The target is a nucleotidyltransferase substrate binding protein from Clostridium.

Target sequence: MGKRLGEKVSDFVKALARLDEALKKDITDDIIIDGIIQRFEFTFEQSWKVMKSYLEEQGIIDEEISPRSTIKIAYKHKIIVDGEIWIEMMLDRNRTSHMHDETIGRNIVERIRKSYIAEFNNLKAFLQTY

Starting nanobody, numbered sequentially like the target: EVQLVESGGGLVQAGGFLRLSCELRGSTFSTFAMAWFRQAPGKEREFVAGMTEGTEYAEFVKGRFTISRDNAKSTVYLQMSSLKPEDTAIYFCARLSLLGDDPPPGAVLYWGRGTQVTVSS

Every structure and every effect on binding described here comes from computation rather than measurement.

The first mutant combines F29L and S30K in CDR1 with S97K in CDR3, and the predicted effect is strongly negative. In the starting nanobody, Phe29 rests against target Glu88, Ser30 hydrogen-bonds to that glutamate, and Ser97 hydrogen-bonds to target Glu84. Lysines might seem natural partners for these acids, but the mutant has no reliable modelled position, so the cause is unclear. The starting design remains the incumbent.

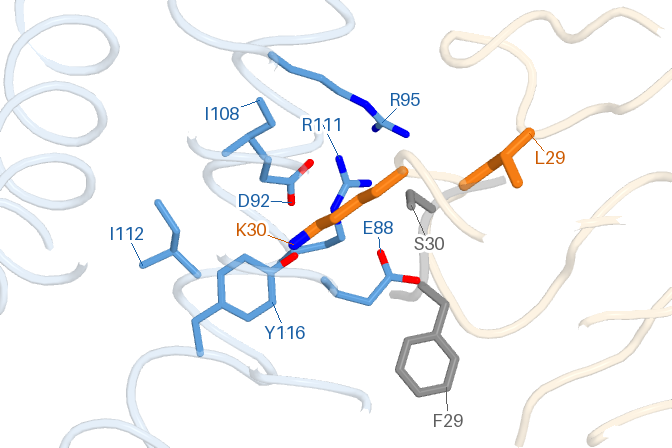
F29L and S30K are overlaid on the earlier pose near target Glu88 and Arg111, with old side chains gray, new ones orange and target residues blue. In every panel, a dashed line is a polar contact in that particular model; a bond that most other predictions lack is treated as absent in the text.

With S30E, E53I and L99T, the nanobody comes out far behind in the prediction. No dependable complex emerges, and each swap is suspect. Glu30 would bring like charge toward target Glu88, Ile53 cannot keep the CDR2 salt bridge to target Arg68, and Thr99 offers less nonpolar surface where leucine lay against target Tyr75, Gly83 and Glu84.

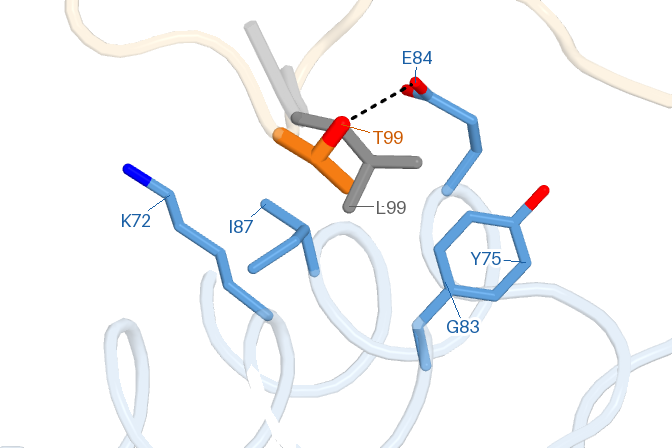
L99T is shown beside target Tyr75, Gly83 and Glu84.

F29R alone leaves predicted binding essentially unchanged and is not kept. The ring's contact with target Glu88 gives way to an arginine that only grazes target Arg111. New contacts elsewhere may compensate, as binder Ser30, Phe32 and Glu53 settle against target Arg111, Asp92 and Leu91, respectively.

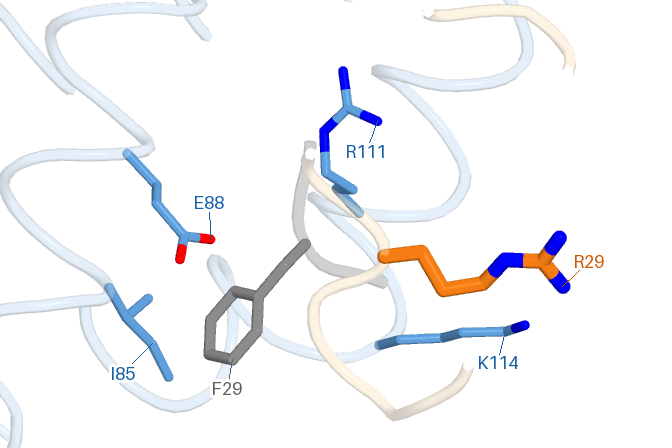
F29R appears with target Ile85, Glu88 and Arg111.

S97R is predicted to impair binding severely. Arginine could in principle turn serine's hydrogen bond with target Glu84 into a salt bridge, but the model cannot place this mutant with confidence. The site may have room only for a short side chain.

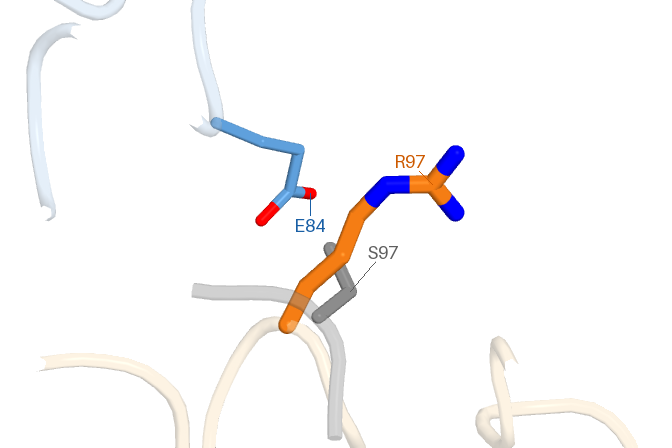
S97R is superimposed on the earlier pose beside target Glu84.

Together, T28W, S30Q and L109Y are expected to hurt. In the incumbent, Thr28 touches target Lys114 and hydrogen-bonds to Ser115, Ser30 bonds to target Glu88, and Leu109 in CDR3 leans on target Glu84. All three replacements are larger, so crowding is plausible, though the mutant's placement is too uncertain to show it.

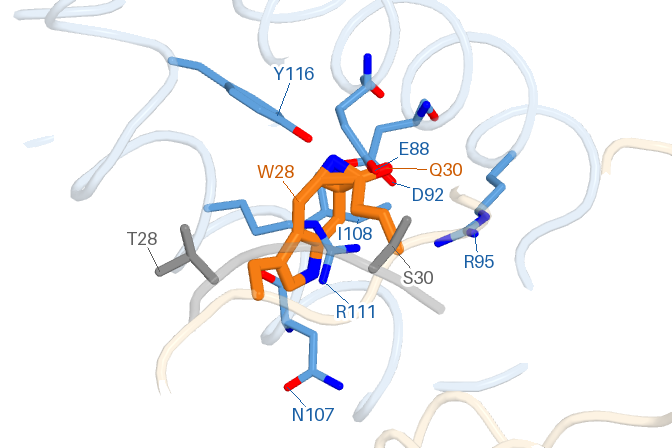
T28W and S30Q are laid onto the earlier pose near target Glu88 and Arg111.

The mutant carrying F29Y and L99Y is much less likely to bind, by the model. It adds a hydroxyl to the ring beside target Glu88 and puts a broad aromatic group where leucine met target Tyr75, Gly83 and Glu84. No trustworthy geometry results, and the two effects cannot be separated.

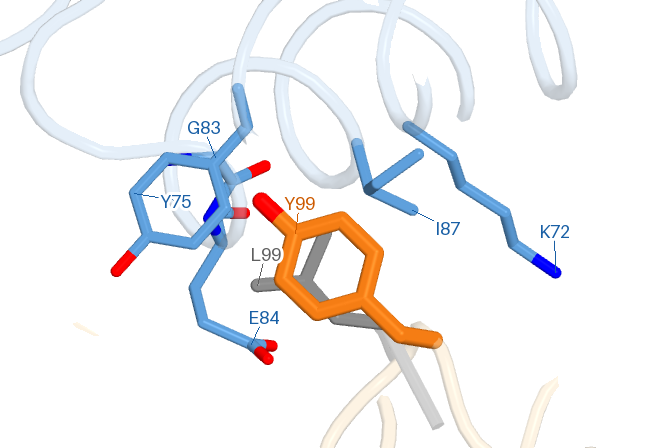
L99Y is drawn with target Lys72, Tyr75 and Glu84.

The CDR1 swaps T28Y, F29R and S30T come out ahead in the prediction, giving a new incumbent. Thr30 keeps the hydrogen bond to target Glu88 and also nestles against Glu88 and Arg111, while Tyr28 and Arg29 make only glancing contacts. Binder Leu99 gains a backbone hydrogen bond to target Lys72 and contact with Ile87, although binder Glu53 loses its salt bridge. Threonine's extra methyl may improve the fit, but no swap can be credited alone.

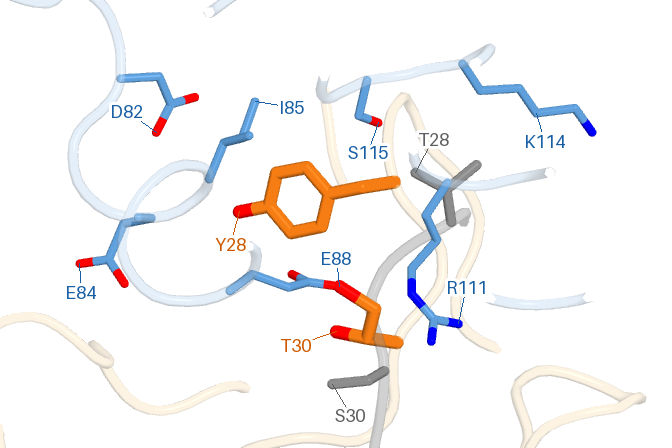
T28Y and S30T are shown among target Glu88, Arg111 and Ser115.

On this background, F32I with S97R has a negative predicted effect. In CDR1, Phe32 lay against target Leu91 and Arg95, whereas isoleucine reaches only Leu91. Arg97 merely brushes target Glu84, giving up serine's hydrogen bond without forming a salt bridge. The newly gained links from Thr30 to target Arg111 and from the Leu99 backbone to target Lys72 also disappear, suggesting that the loops shift.

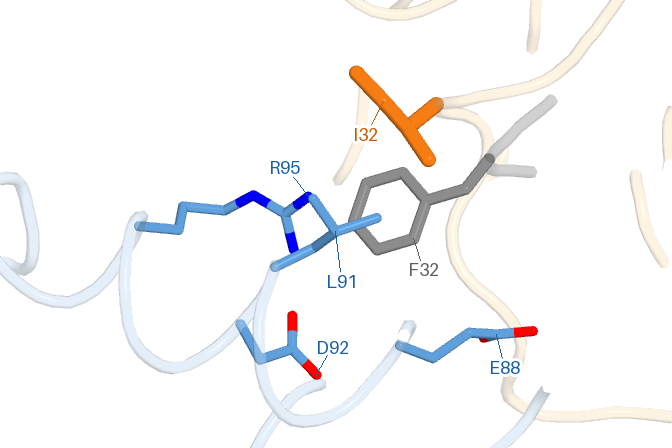
F32I appears next to target Leu91 and Arg95.

L98D in CDR3 is expected to hurt badly. The incumbent's leucine lies across target Ile87, Glu88 and Leu91, with backbone hydrogen bonds to Arg68 and Glu84. The mutant finds no convincing binding mode, probably because aspartate removes hydrophobic contact and places a negative charge near the target's glutamates.

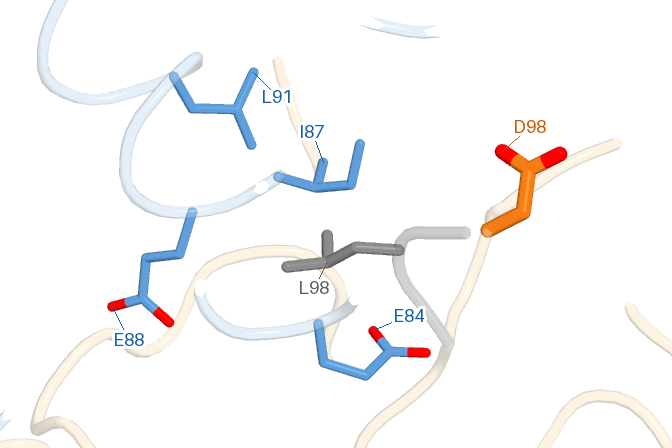
L98D is overlaid on the earlier pose against target Ile87, Glu88 and Leu91.

F32D is predicted to improve binding and is carried forward. Aspartate retains contact with target Leu91 and forms a salt bridge with target Arg95, which phenylalanine only rested against. Binder Glu53 also recovers its bridge to target Arg68, while Leu99 loses touch with target Ile87. The likely difference from position 98 is that here the acid has a positive partner within reach.

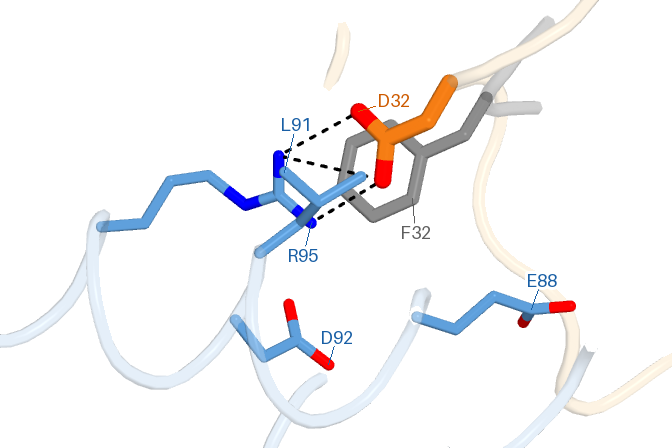
F32D is drawn with target Leu91, Asp92 and Arg95.

For E53Y in CDR2, the predicted effect is neutral, and glutamate stays. Tyrosine exchanges the salt bridge to target Arg68 for a hydrogen bond and close packing with the same residue. The two ways of engaging this arginine appear roughly equivalent.

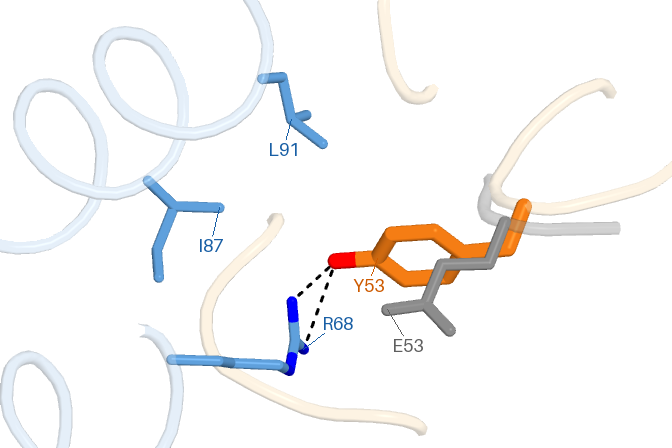
E53Y is shown near target Arg68, Ile87 and Leu91.

The CDR3 pair R95K and P103D makes the nanobody more likely to bind, by the model, and both join the incumbent. Binder Lys95 preserves arginine's salt bridge to target Glu88, while position 103 has no lasting contact before or after. Framework Ala72 now meets target Thr103 and makes a backbone hydrogen bond to Asn107. A subtle reseating is possible, but the local contacts do not explain the gain or reveal which swap supplies it.

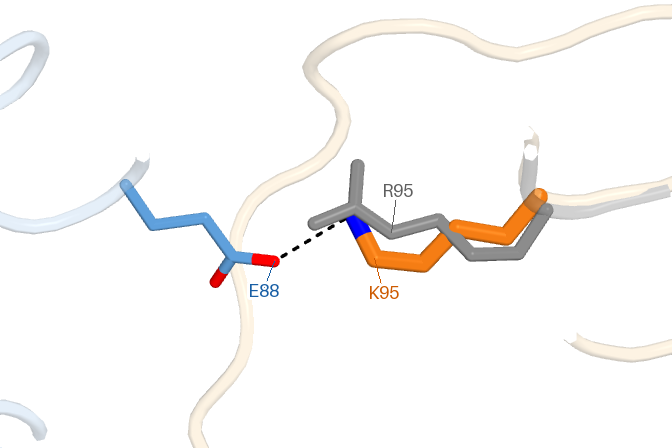
Binder R95K appears beside target Glu88.

Y28W, R29K and T30S together fall far behind in the prediction. By this stage the incumbent's CDR1 has settled differently: Tyr28 lies along target Glu110, Arg111 and Lys114, while Arg29 touches target Ile85 and forms a salt bridge with Glu88. In the mutant, Trp28 only skims the surface, Lys29 keeps the bridge but loses Ile85, and Ser30 keeps a backbone hydrogen bond to Glu88 without threonine's packing. These conservative swaps seem to preserve polar pairing at the expense of fit.

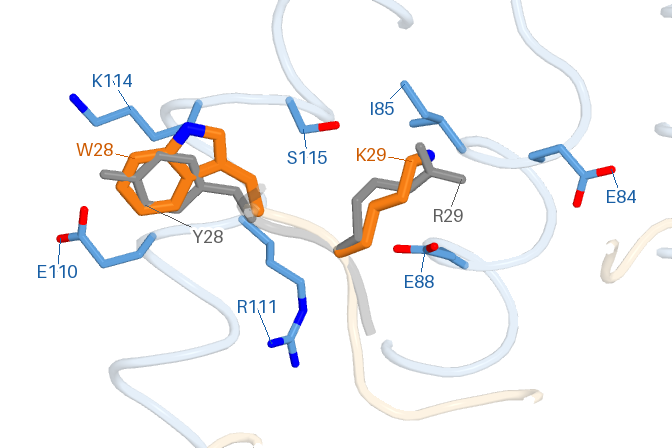
R29K and Y28W are shown with target Ile85, Glu88, Arg111 and Lys114.

Y28Q with R29W is predicted to impair binding greatly. Glutamine makes little contact where tyrosine fitted closely. Tryptophan covers target Glu84, Ile85 and Glu88 but cannot supply a salt bridge, and binder Asp32 now sits close to the like-charged Glu88. Lost packing and poorer charge balance may both contribute.

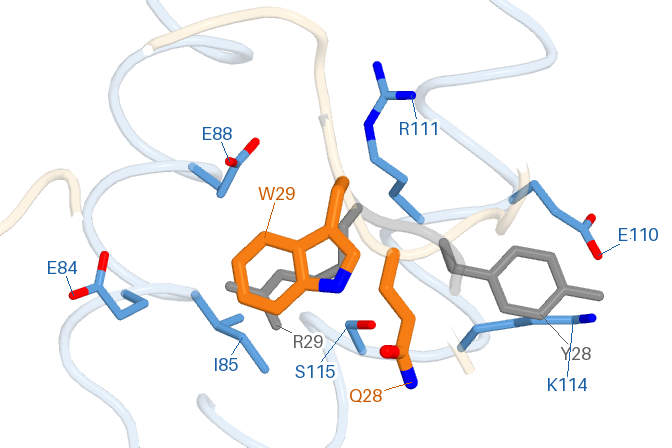
R29W and Y28Q are drawn among target Glu84, Ile85, Glu88 and Arg111.

The predicted effect of K95L is sharply negative. Leucine cannot replace the binder lysine's salt bridge to target Glu88, and the modelled complex becomes unreliable. Since both arginine and lysine make that bridge, positive charge seems to be what this position needs.

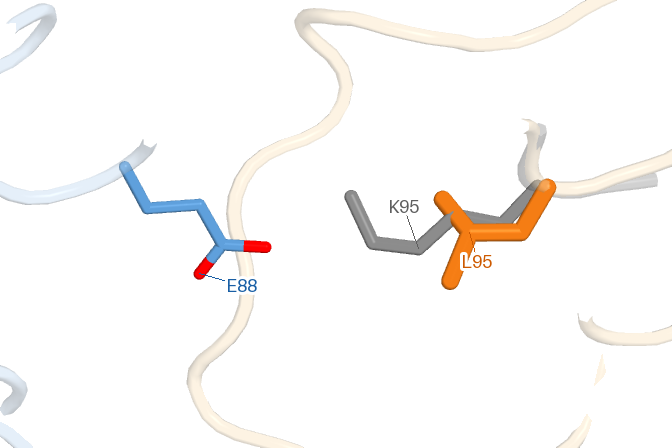
K95L is shown alongside target Glu88.

G54N in CDR2 is expected neither to help nor to hurt, and is not adopted. Neither residue makes a persistent contact with the target, consistent with a position outside the interface.

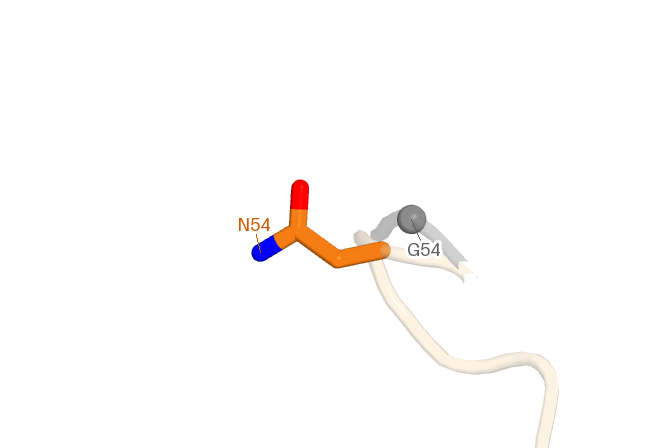
G54N is shown with no target residue close enough to draw.

Combining E56I and L98W makes binding far less likely, by the model. Position 56 in CDR2 has no stable contact in either form. Trp98 lies against target Arg68, Ile87 and Leu91, but gives up leucine's contact with Glu88 and its backbone hydrogen bond to Arg68. Binder Arg29 also moves its salt bridge from target Glu88 to Asp82. The bulky ring may disturb the arrangement around Glu88, although E56I could contribute.

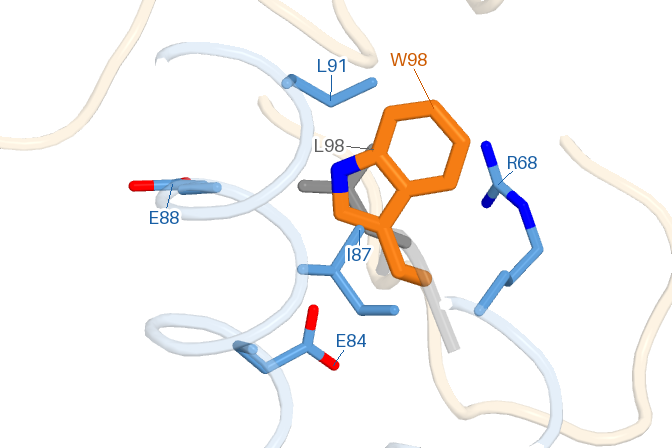
L98W appears among target Arg68, Ile87, Glu88 and Leu91.

The best design overall carries T28Y, F29R, S30T, F32D, R95K and P103D. It comes out far ahead of the starting nanobody in the prediction, with a confidently modelled interface.

Final sequence: EVQLVESGGGLVQAGGFLRLSCELRGSYRTTDAMAWFRQAPGKEREFVAGMTEGTEYAEFVKGRFTISRDNAKSTVYLQMSSLKPEDTAIYFCAKLSLLGDDDPPGAVLYWGRGTQVTVSS

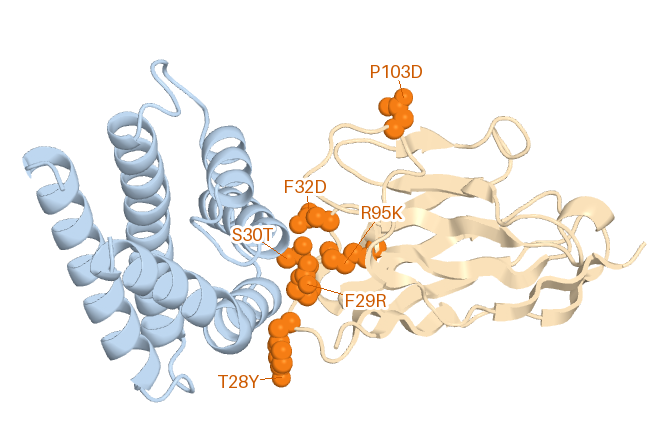
The final complex shows the target in pale blue and the binder in pale orange, with side chains that differ from the start as orange spheres.

The predictions favor a binder organized around target Glu88, with positive side chains at binder positions 29 and 95 and a threonine at 30 that both hydrogen-bonds and packs. Binder position 32 is best served by an acid facing target Arg95. Leucines at 98 and 99 cover the helical surface around target Ile87, Leu91 and Tyr75, while a small hydrogen-bonding residue at 97 suits target Glu84. Binder Tyr28, Ala72 and Leu109 extend the contact, and positions 53 and 54 tolerate the swaps tried.

The predictions argue most directly against arginine at binder position 97, an acid at 98 and loss of the positive charge at 95. With less certainty, because the swaps come in groups, they also disfavor tryptophan at 28, 29 or 98 and replacement of Leu99. Complementary charge appears to be rewarded only where the side chain carrying it also fits.